# Side-chain replacements in a minibinder against a viral crossover junction endodeoxyribonuclease

The binder covered an exposed β-strand edge on its target, together with a helix on one side and a patch of aromatic and aliphatic residues near the C-terminus on the other. The target was the crossover junction endodeoxyribonuclease of Sulfolobus islandicus rod-shaped virus 1. Nothing was measured: all structures and effects on binding were computed.

Target sequence: MNIRQSGKYYEYKTLEILEKNGFKALRIPVSGTGKQALPDLIATKNNTIYPIEVKSTSKDVVTVRNFQIEKLFKFCEIFNFCECHPLVTVYYKKYKIVIVYELSQDVRTKEKIKFKYGINS

Starting binder, 90 residues: RHRAARSMLALGQVLVPADEVERYAREGRLTVDVPDDPDSLGVTVRVRRPDGSVYLLIVEVDEDASPEQRRFFRRLRAEVVELVEEERRR

The binder's third strand paired with the target's edge, with backbone hydrogen bonds joining binder L56, I58, E60 and D62 to target E102, V100, V98 and K96, respectively. Its first and third helices reached target Y117. Each step was made on the best design so far, called the template, and replacements were carried forward only when the variant outranked it.

## Step 1: L41P and V59I

Binder L41, in a loop, had no steady target contact, while V59, in the third strand, rested on target I99. The binder with L41P and V59I was predicted to bind as avidly as the starting design, which remained the template. P41 likewise made no steady contact and I59 still met target I99, suggesting that the extra methyl group added little.

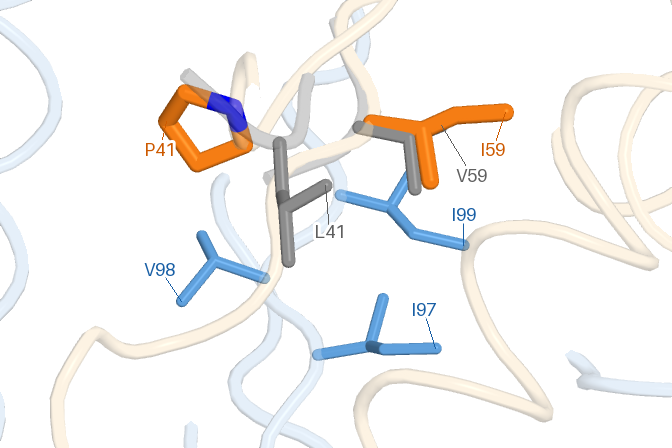
V59I and L41P with target I97, V98 and I99, showing old side chains in gray, new ones in orange and target residues in blue. In every panel, a dashed line is a polar contact in that particular model; a bond that most other predictions lack is treated as absent in the text.

## Step 2: E60A

Binder E60, in the third strand, lay against target I17, formed a salt bridge with K20 and hydrogen-bonded to N21. Taken alone, E60A was expected to bind less tightly than the template. Alanine kept only the backbone bond to target V98, probably because it was too short to reach the target helix.

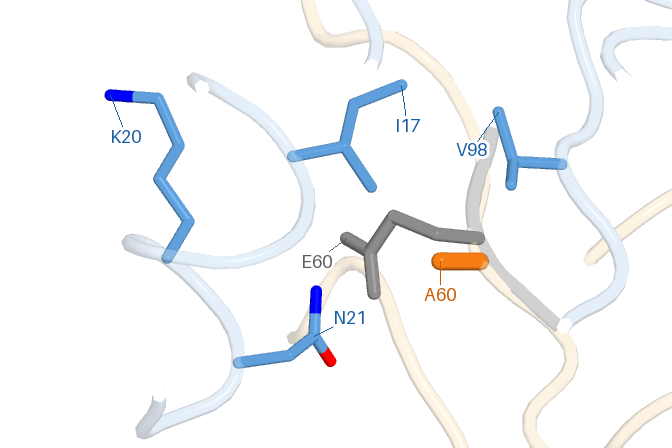
E60A with target I17, K20, N21 and V98.

## Step 3: Q13S and I58L

Binder loop residue Q13 grazed target K114, and strand residue I58 sat against target F23 and V100. The computed outcome of Q13S with I58L was flat for binding. S13 made no steady contact, while L58 kept target V100 and exchanged F23 for N21, apparently an even trade.

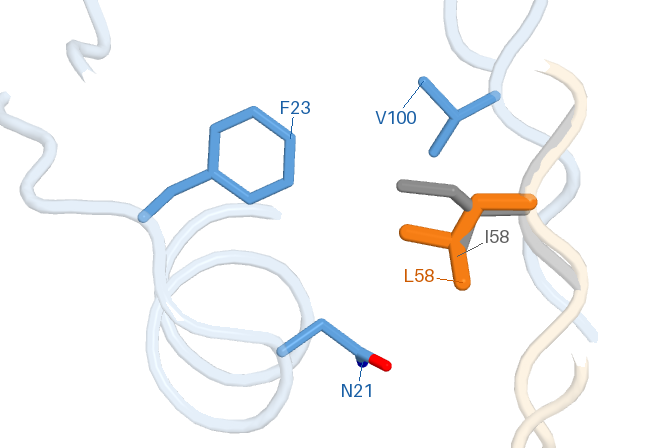
I58L with target N21, F23 and V100.

## Step 4: L11S and I58M

Binder L11, in the first helix, leaned on target Y101, while I58 touched target F23 and V100. With L11S and I58M, the binder was predicted to bind more avidly, and it became the template. S11 still touched target Y101, and M58 met N21 and V100. These contacts resembled those of the leucines seen at both positions and did not explain the gain, which could not be assigned to either replacement.

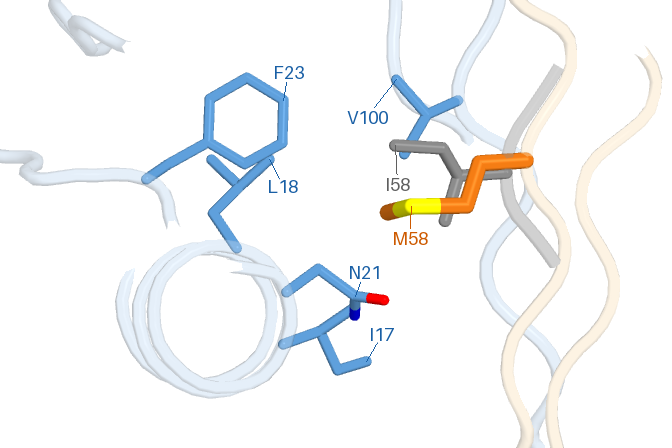
I58M with target I17, L18, N21, F23 and V100.

## Step 5: L56N and A65E

Binder L56 paired through its backbone with target E102, and loop residue A65 lightly touched target K96. The L56N and A65E variant was expected to bind far less tightly than the template. No reliable arrangement of the complex emerged, so new contacts could not be read. Asparagine's low preference for strands may have disturbed the pairing, but the added glutamate could also have been responsible.

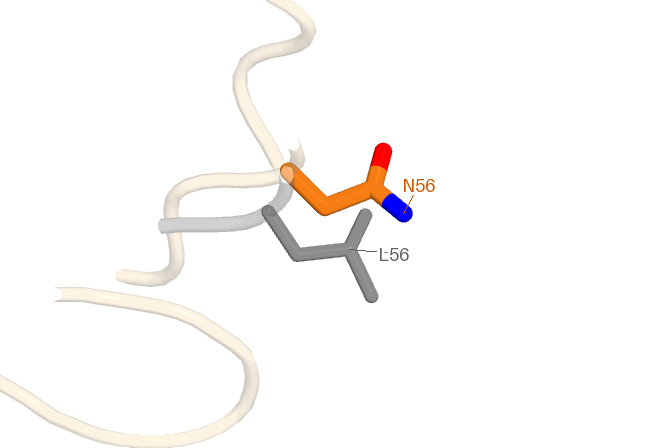
L56N, with the old binder laid onto the new pose.

## Step 6: M58Q and F72Q

Binder M58 contacted target N21 and V100, while F72, in the third helix, only brushed target Y117. Computed against the template, M58Q with F72Q was neutral for binding. Q58 kept both contacts and added a hydrogen bond to target N21, and Q72 skimmed target Y95 and I119. Glutamine is similar in length to methionine and plausibly filled the same space.

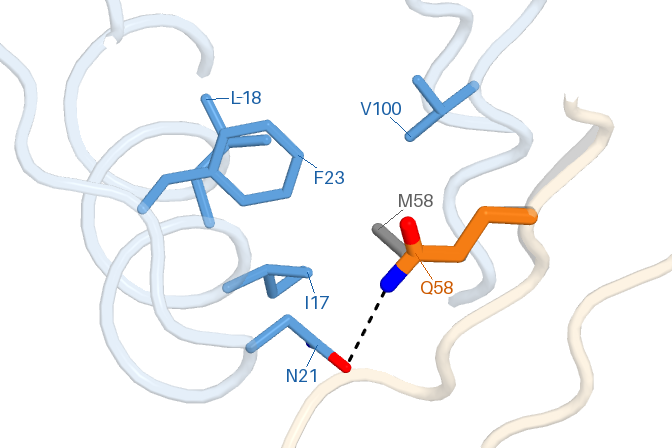
M58Q with target I17, L18, N21, F23 and V100.

## Step 7: M8H and M58V

Binder M8, in the first helix, rested on target Y117, and M58 on target N21 and V100. The binder carrying M8H and M58V was predicted to bind less avidly than the template. H8 hydrogen-bonded to target Y117 and V58 added F23, but the salt bridge from binder R49 to target D106 disappeared, and binder S11 shifted from target Y101 to Y117. A polar ring at position 8 or a shorter side chain at 58 may have fitted poorly.

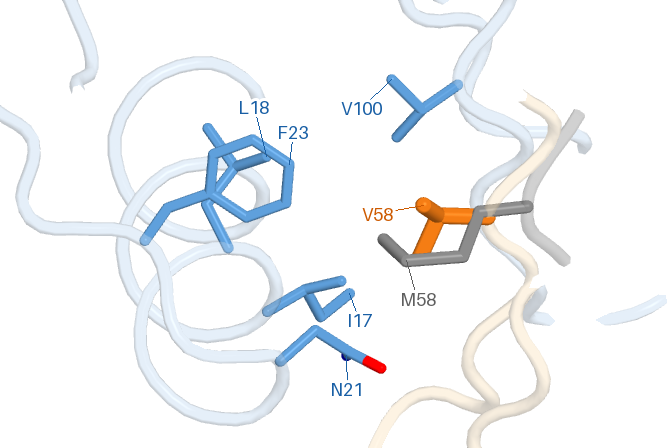
M58V with target I17, L18, N21, F23 and V100.

## Step 8: V54R and V61D

In the binder's third strand, V54 scarcely reached target E102, whereas V61 lay against target I97. The V54R and V61D variant was modelled as binding less tightly than the template. R54 remained marginal, and D61 made only glancing contacts with target I17, K20, K96 and I97. Placing a carboxylate beside an isoleucine was a plausible cost, although it was not tested separately.

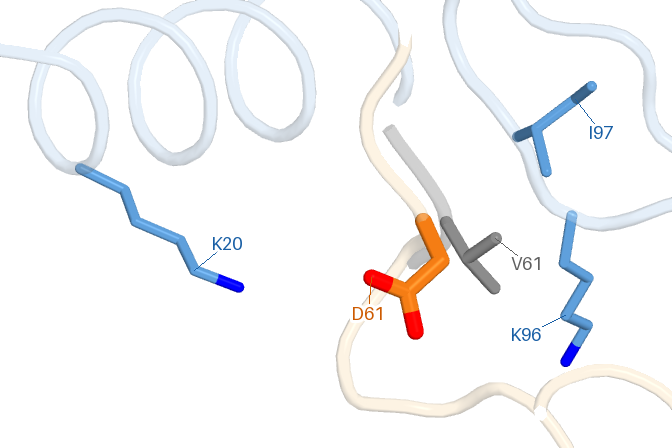
V61D with target K20, K96 and I97.

## Step 9: R3L and S7Y

In the binder's first helix, R3 had no steady contact and S7 hydrogen-bonded to the backbone of target G118. R3L with S7Y left computed binding about level with the template. L3 found no partner, and Y7 gave up the hydrogen bond to lie against target N120. A new backbone bond between binder G12 and target K116 may have helped offset the loss.

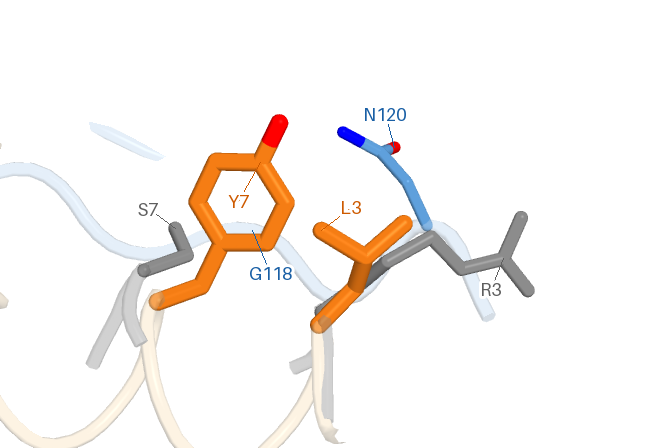
S7Y and R3L with target G118 and N120, the old binder laid onto the new pose.

## Step 10: S11G and Q13G

Binder S11 touched target Y101, while Q13 had no lasting contact. With S11G and Q13G, the binder was expected to bind as avidly as the template. G11 only grazed target Y101 and K114 through K116, and G13 remained free. Neither side chain therefore seemed essential in this template.

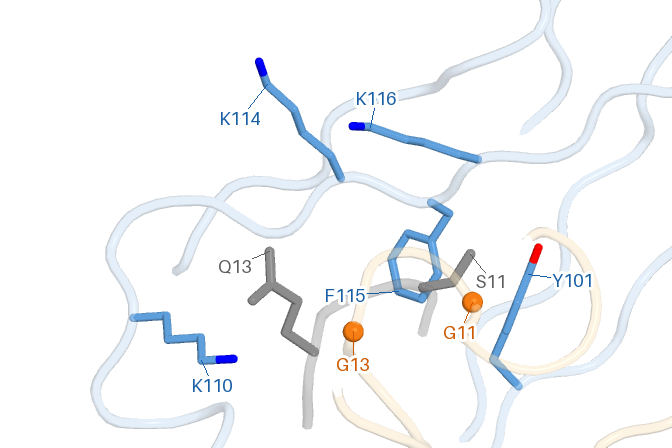
S11G and Q13G with target Y101, K110, K114, F115 and K116.

## Step 11: G42T

Binder G42, in the second strand, made no steady contact with the target. On its own, G42T was predicted to bind more tightly than the template, and it was carried forward. T42 only brushed target N21, too little to explain the result. Threonine favors strands much more than glycine does, so it may have steadied the binder's sheet.

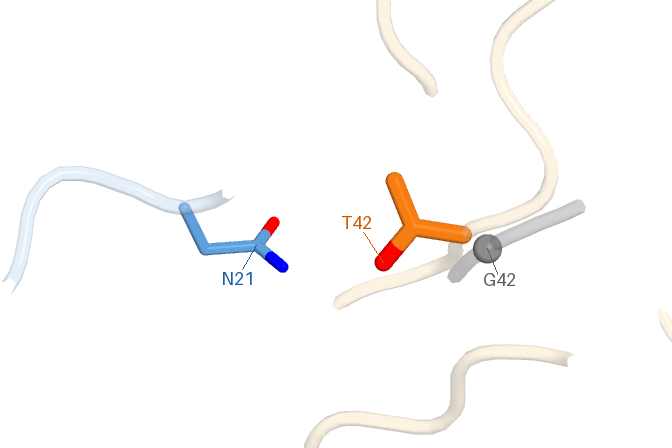
G42T with target N21.

## Step 12: G12W and E60M

Binder loop residue G12 skimmed target I113, K114 and F115, while E60 touched target I17 and hydrogen-bonded to N21. The computed outcome of G12W with E60M was positive for binding, and both entered the template.

W12 settled among target Y101, L103, V107, I113 and F115, a hydrophobic patch that glycine could not fill. M60 kept the backbone bond to target V98 and lay against I17, L18, N21 and V98, offering the reach that alanine had lacked. Both probably buried more nonpolar surface, but their shares of the gain were not separated.

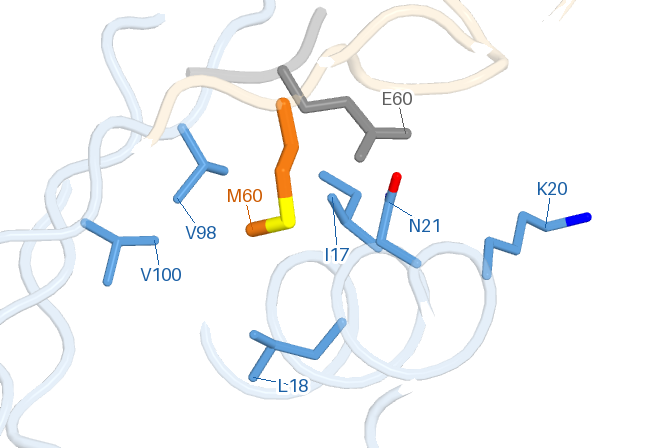
E60M with target I17, L18, K20, N21, V98 and V100.

## Step 13: L56R and F72R

Binder L56 now rested on target E102 as well as pairing with it, and F72 contacted target Y95, Y117 and I119. The binder with L56R and F72R was predicted to bind less avidly than the template. R56 gained a salt bridge to target E102 and a hydrogen bond to Y50, while R72 kept target Y95 and hydrogen-bonded to Y117. However, binder S7 and M8 lost their packing against target Y117. The new polar bonds may not have repaid that loss and the cost of stripping water from the arginines.

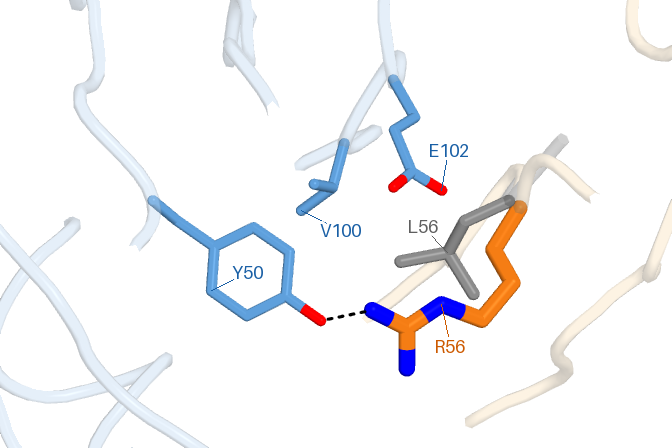
L56R with target Y50, V100 and E102.

## Step 14: M8L and D64Q

Binder M8 touched target Y117, and loop residue D64 formed a salt bridge with target K13. The M8L and D64Q variant was expected to bind about as tightly as the template. L8 reached target I99 as well as Y117, and Q64 held K13 through a hydrogen bond. Each seemed to preserve much of its predecessor's role.

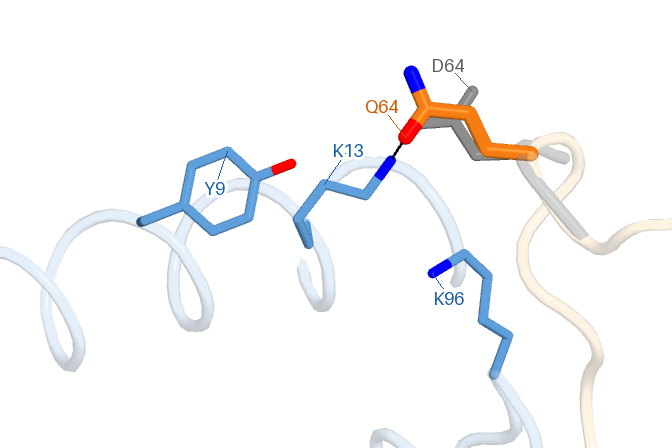
D64Q with target Y9, K13 and K96.

## Step 15: V14D

Binder V14, in the same loop as W12, made slight contact with target K110. Computed against the template, V14D was negative for binding. D14 formed a salt bridge with target K110 and touched V107, but W12 lost target L103 and V107, and binder S11 lost its backbone bond to target K116. The new charge pair probably drew the loop out of a more favorable position.

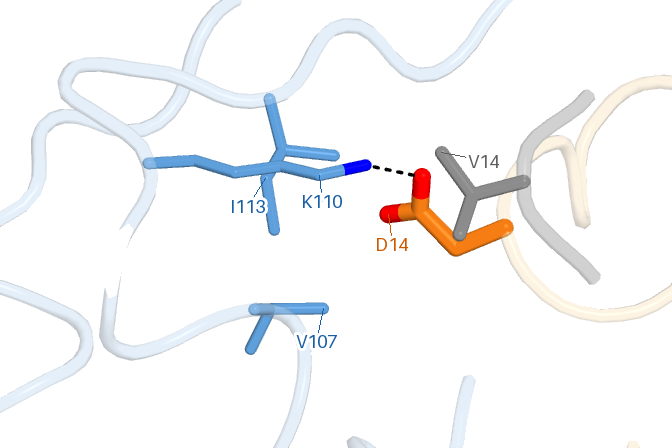
V14D with target V107, K110 and I113.

## Step 16: M8Y

Binder M8 lay against target Y117. With M8Y, the binder was predicted to bind as avidly as the template. Y8 contacted target I99 and Y117, while binder V59 lost I99, so the larger ring may simply have redistributed the packing.

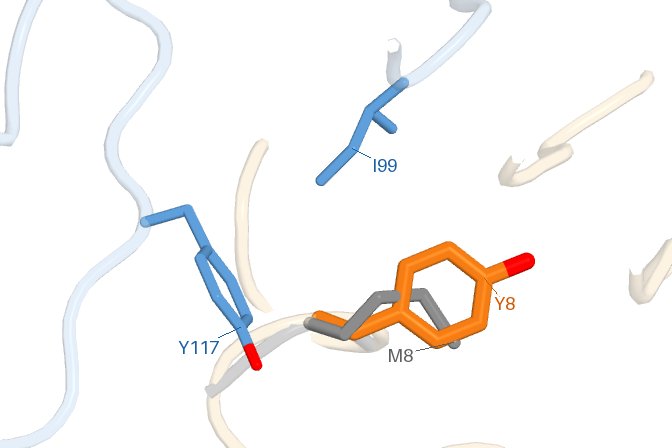
M8Y with target I99 and Y117.

## Step 17: M58I

Binder M58 sat against target F23 and V100. Taken alone, M58I, a return to the starting residue, was expected to bind as tightly as the template. I58 kept its packing and backbone bond with target V100, and binder M60 took over the contact with target F23. Methionine thus appeared dispensable at position 58, at least in this template.

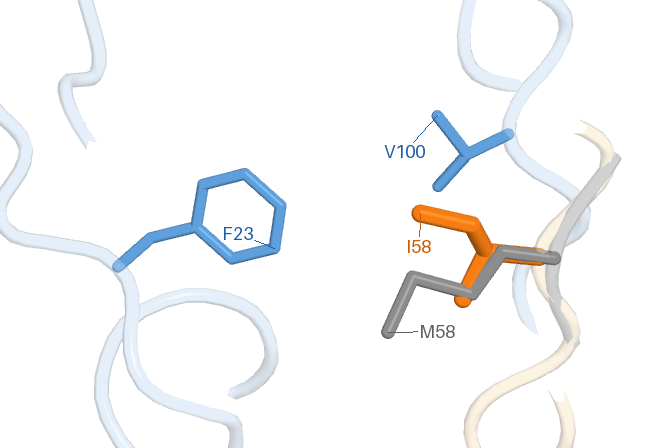
M58I with target F23 and V100.

## Step 18: M58Q and F72R

Binder M58 touched target F23 and V100, and F72 touched target Y95, Y117 and I119. The computed effect of M58Q with F72R on binding was flat. Q58 retained target V100, and R72 lay along Y95 and I119, presumably using its aliphatic stem. This tolerance pointed to L56R as the likelier liability in step 13, without proving it.

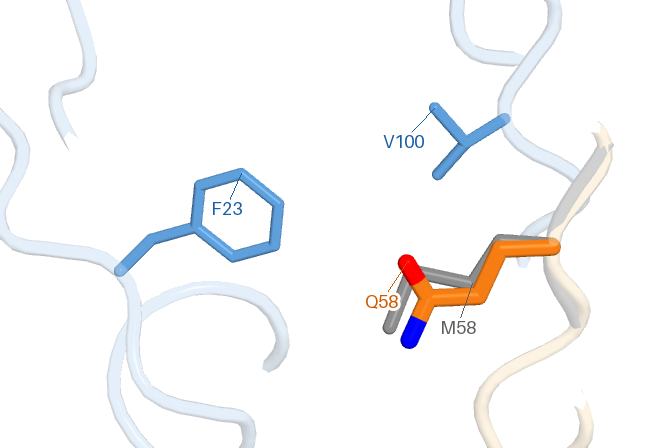
M58Q with target F23 and V100.

## Step 19: Y55S and F72Y

Binder Y55, in the third strand, covered target E102, L103 and S104, while F72 met target Y95, Y117 and I119. The binder with Y55S and F72Y was predicted to bind about as avidly as the template. S55 only grazed target E102 and S104, and Y72 kept Y95 and hydrogen-bonded to Y117. Either the ring at position 55 contributed little, or gains elsewhere masked its loss.

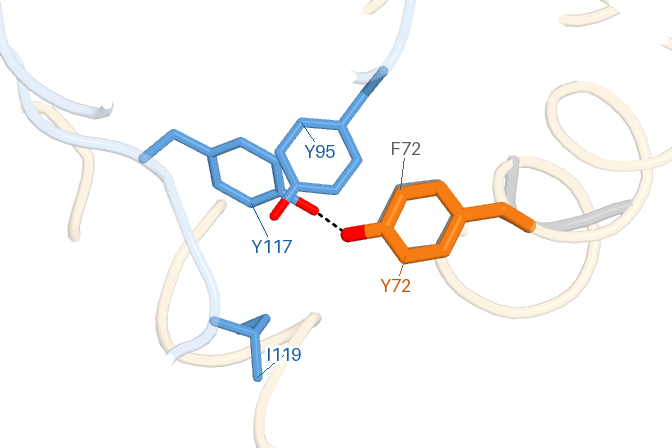
F72Y with target Y95, Y117 and I119.

## The final design: L11S, G12W, G42T, I58M and E60M

The best design overall was the template from step 12. It ranked far above the start in predicted binding, and its interface was modelled with confidence.

Final sequence: RHRAARSMLASWQVLVPADEVERYAREGRLTVDVPDDPDSLTVTVRVRRPDGSVYLLMVMVDEDASPEQRRFFRRLRAEVVELVEEERRR

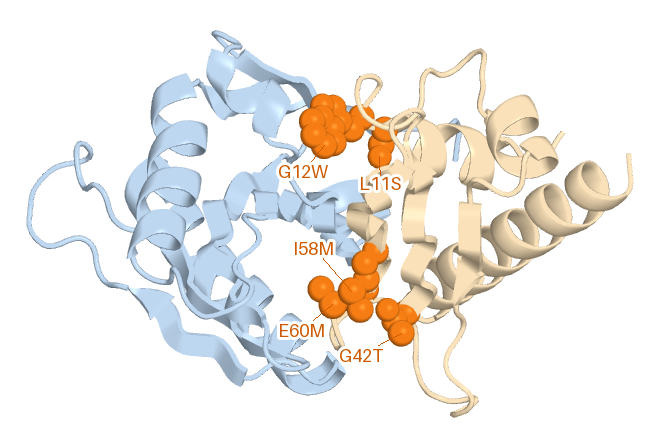
The final complex, with the target in pale blue, the binder in pale orange and side chains that differ from the start as orange spheres.

## What the predictions favored

The interface rested on backbone pairing between binder positions 56, 58, 60 and 62 and the target's strand edge. Beside it, binder D62 bonded to target K13 and Y91, although that position was never varied. The predictions favored hydrophobic bulk on both flanks, introduced together: a large aromatic at binder position 12 for the patch around target Y101 and F115, and a long nonpolar side chain at 60 for target I17 and L18. They also preferred threonine to glycine at binder position 42, despite its minimal contact.

Other binder positions were permissive. Position 58 accepted methionine, isoleucine, leucine or glutamine, and position 8 accepted methionine, leucine or tyrosine against target Y117. A small residue sufficed at 11, and 72 took aromatic or long polar side chains.

The clearest changes to avoid in the binder were shortening position 60 to alanine and placing aspartate at 14. Polar or charged residues at 56, aspartate at 61 and histidine at 8 were also suspect, though each was seen only alongside another replacement. Added salt bridges and hydrogen bonds did not raise predicted binding in variants that gave up existing packing.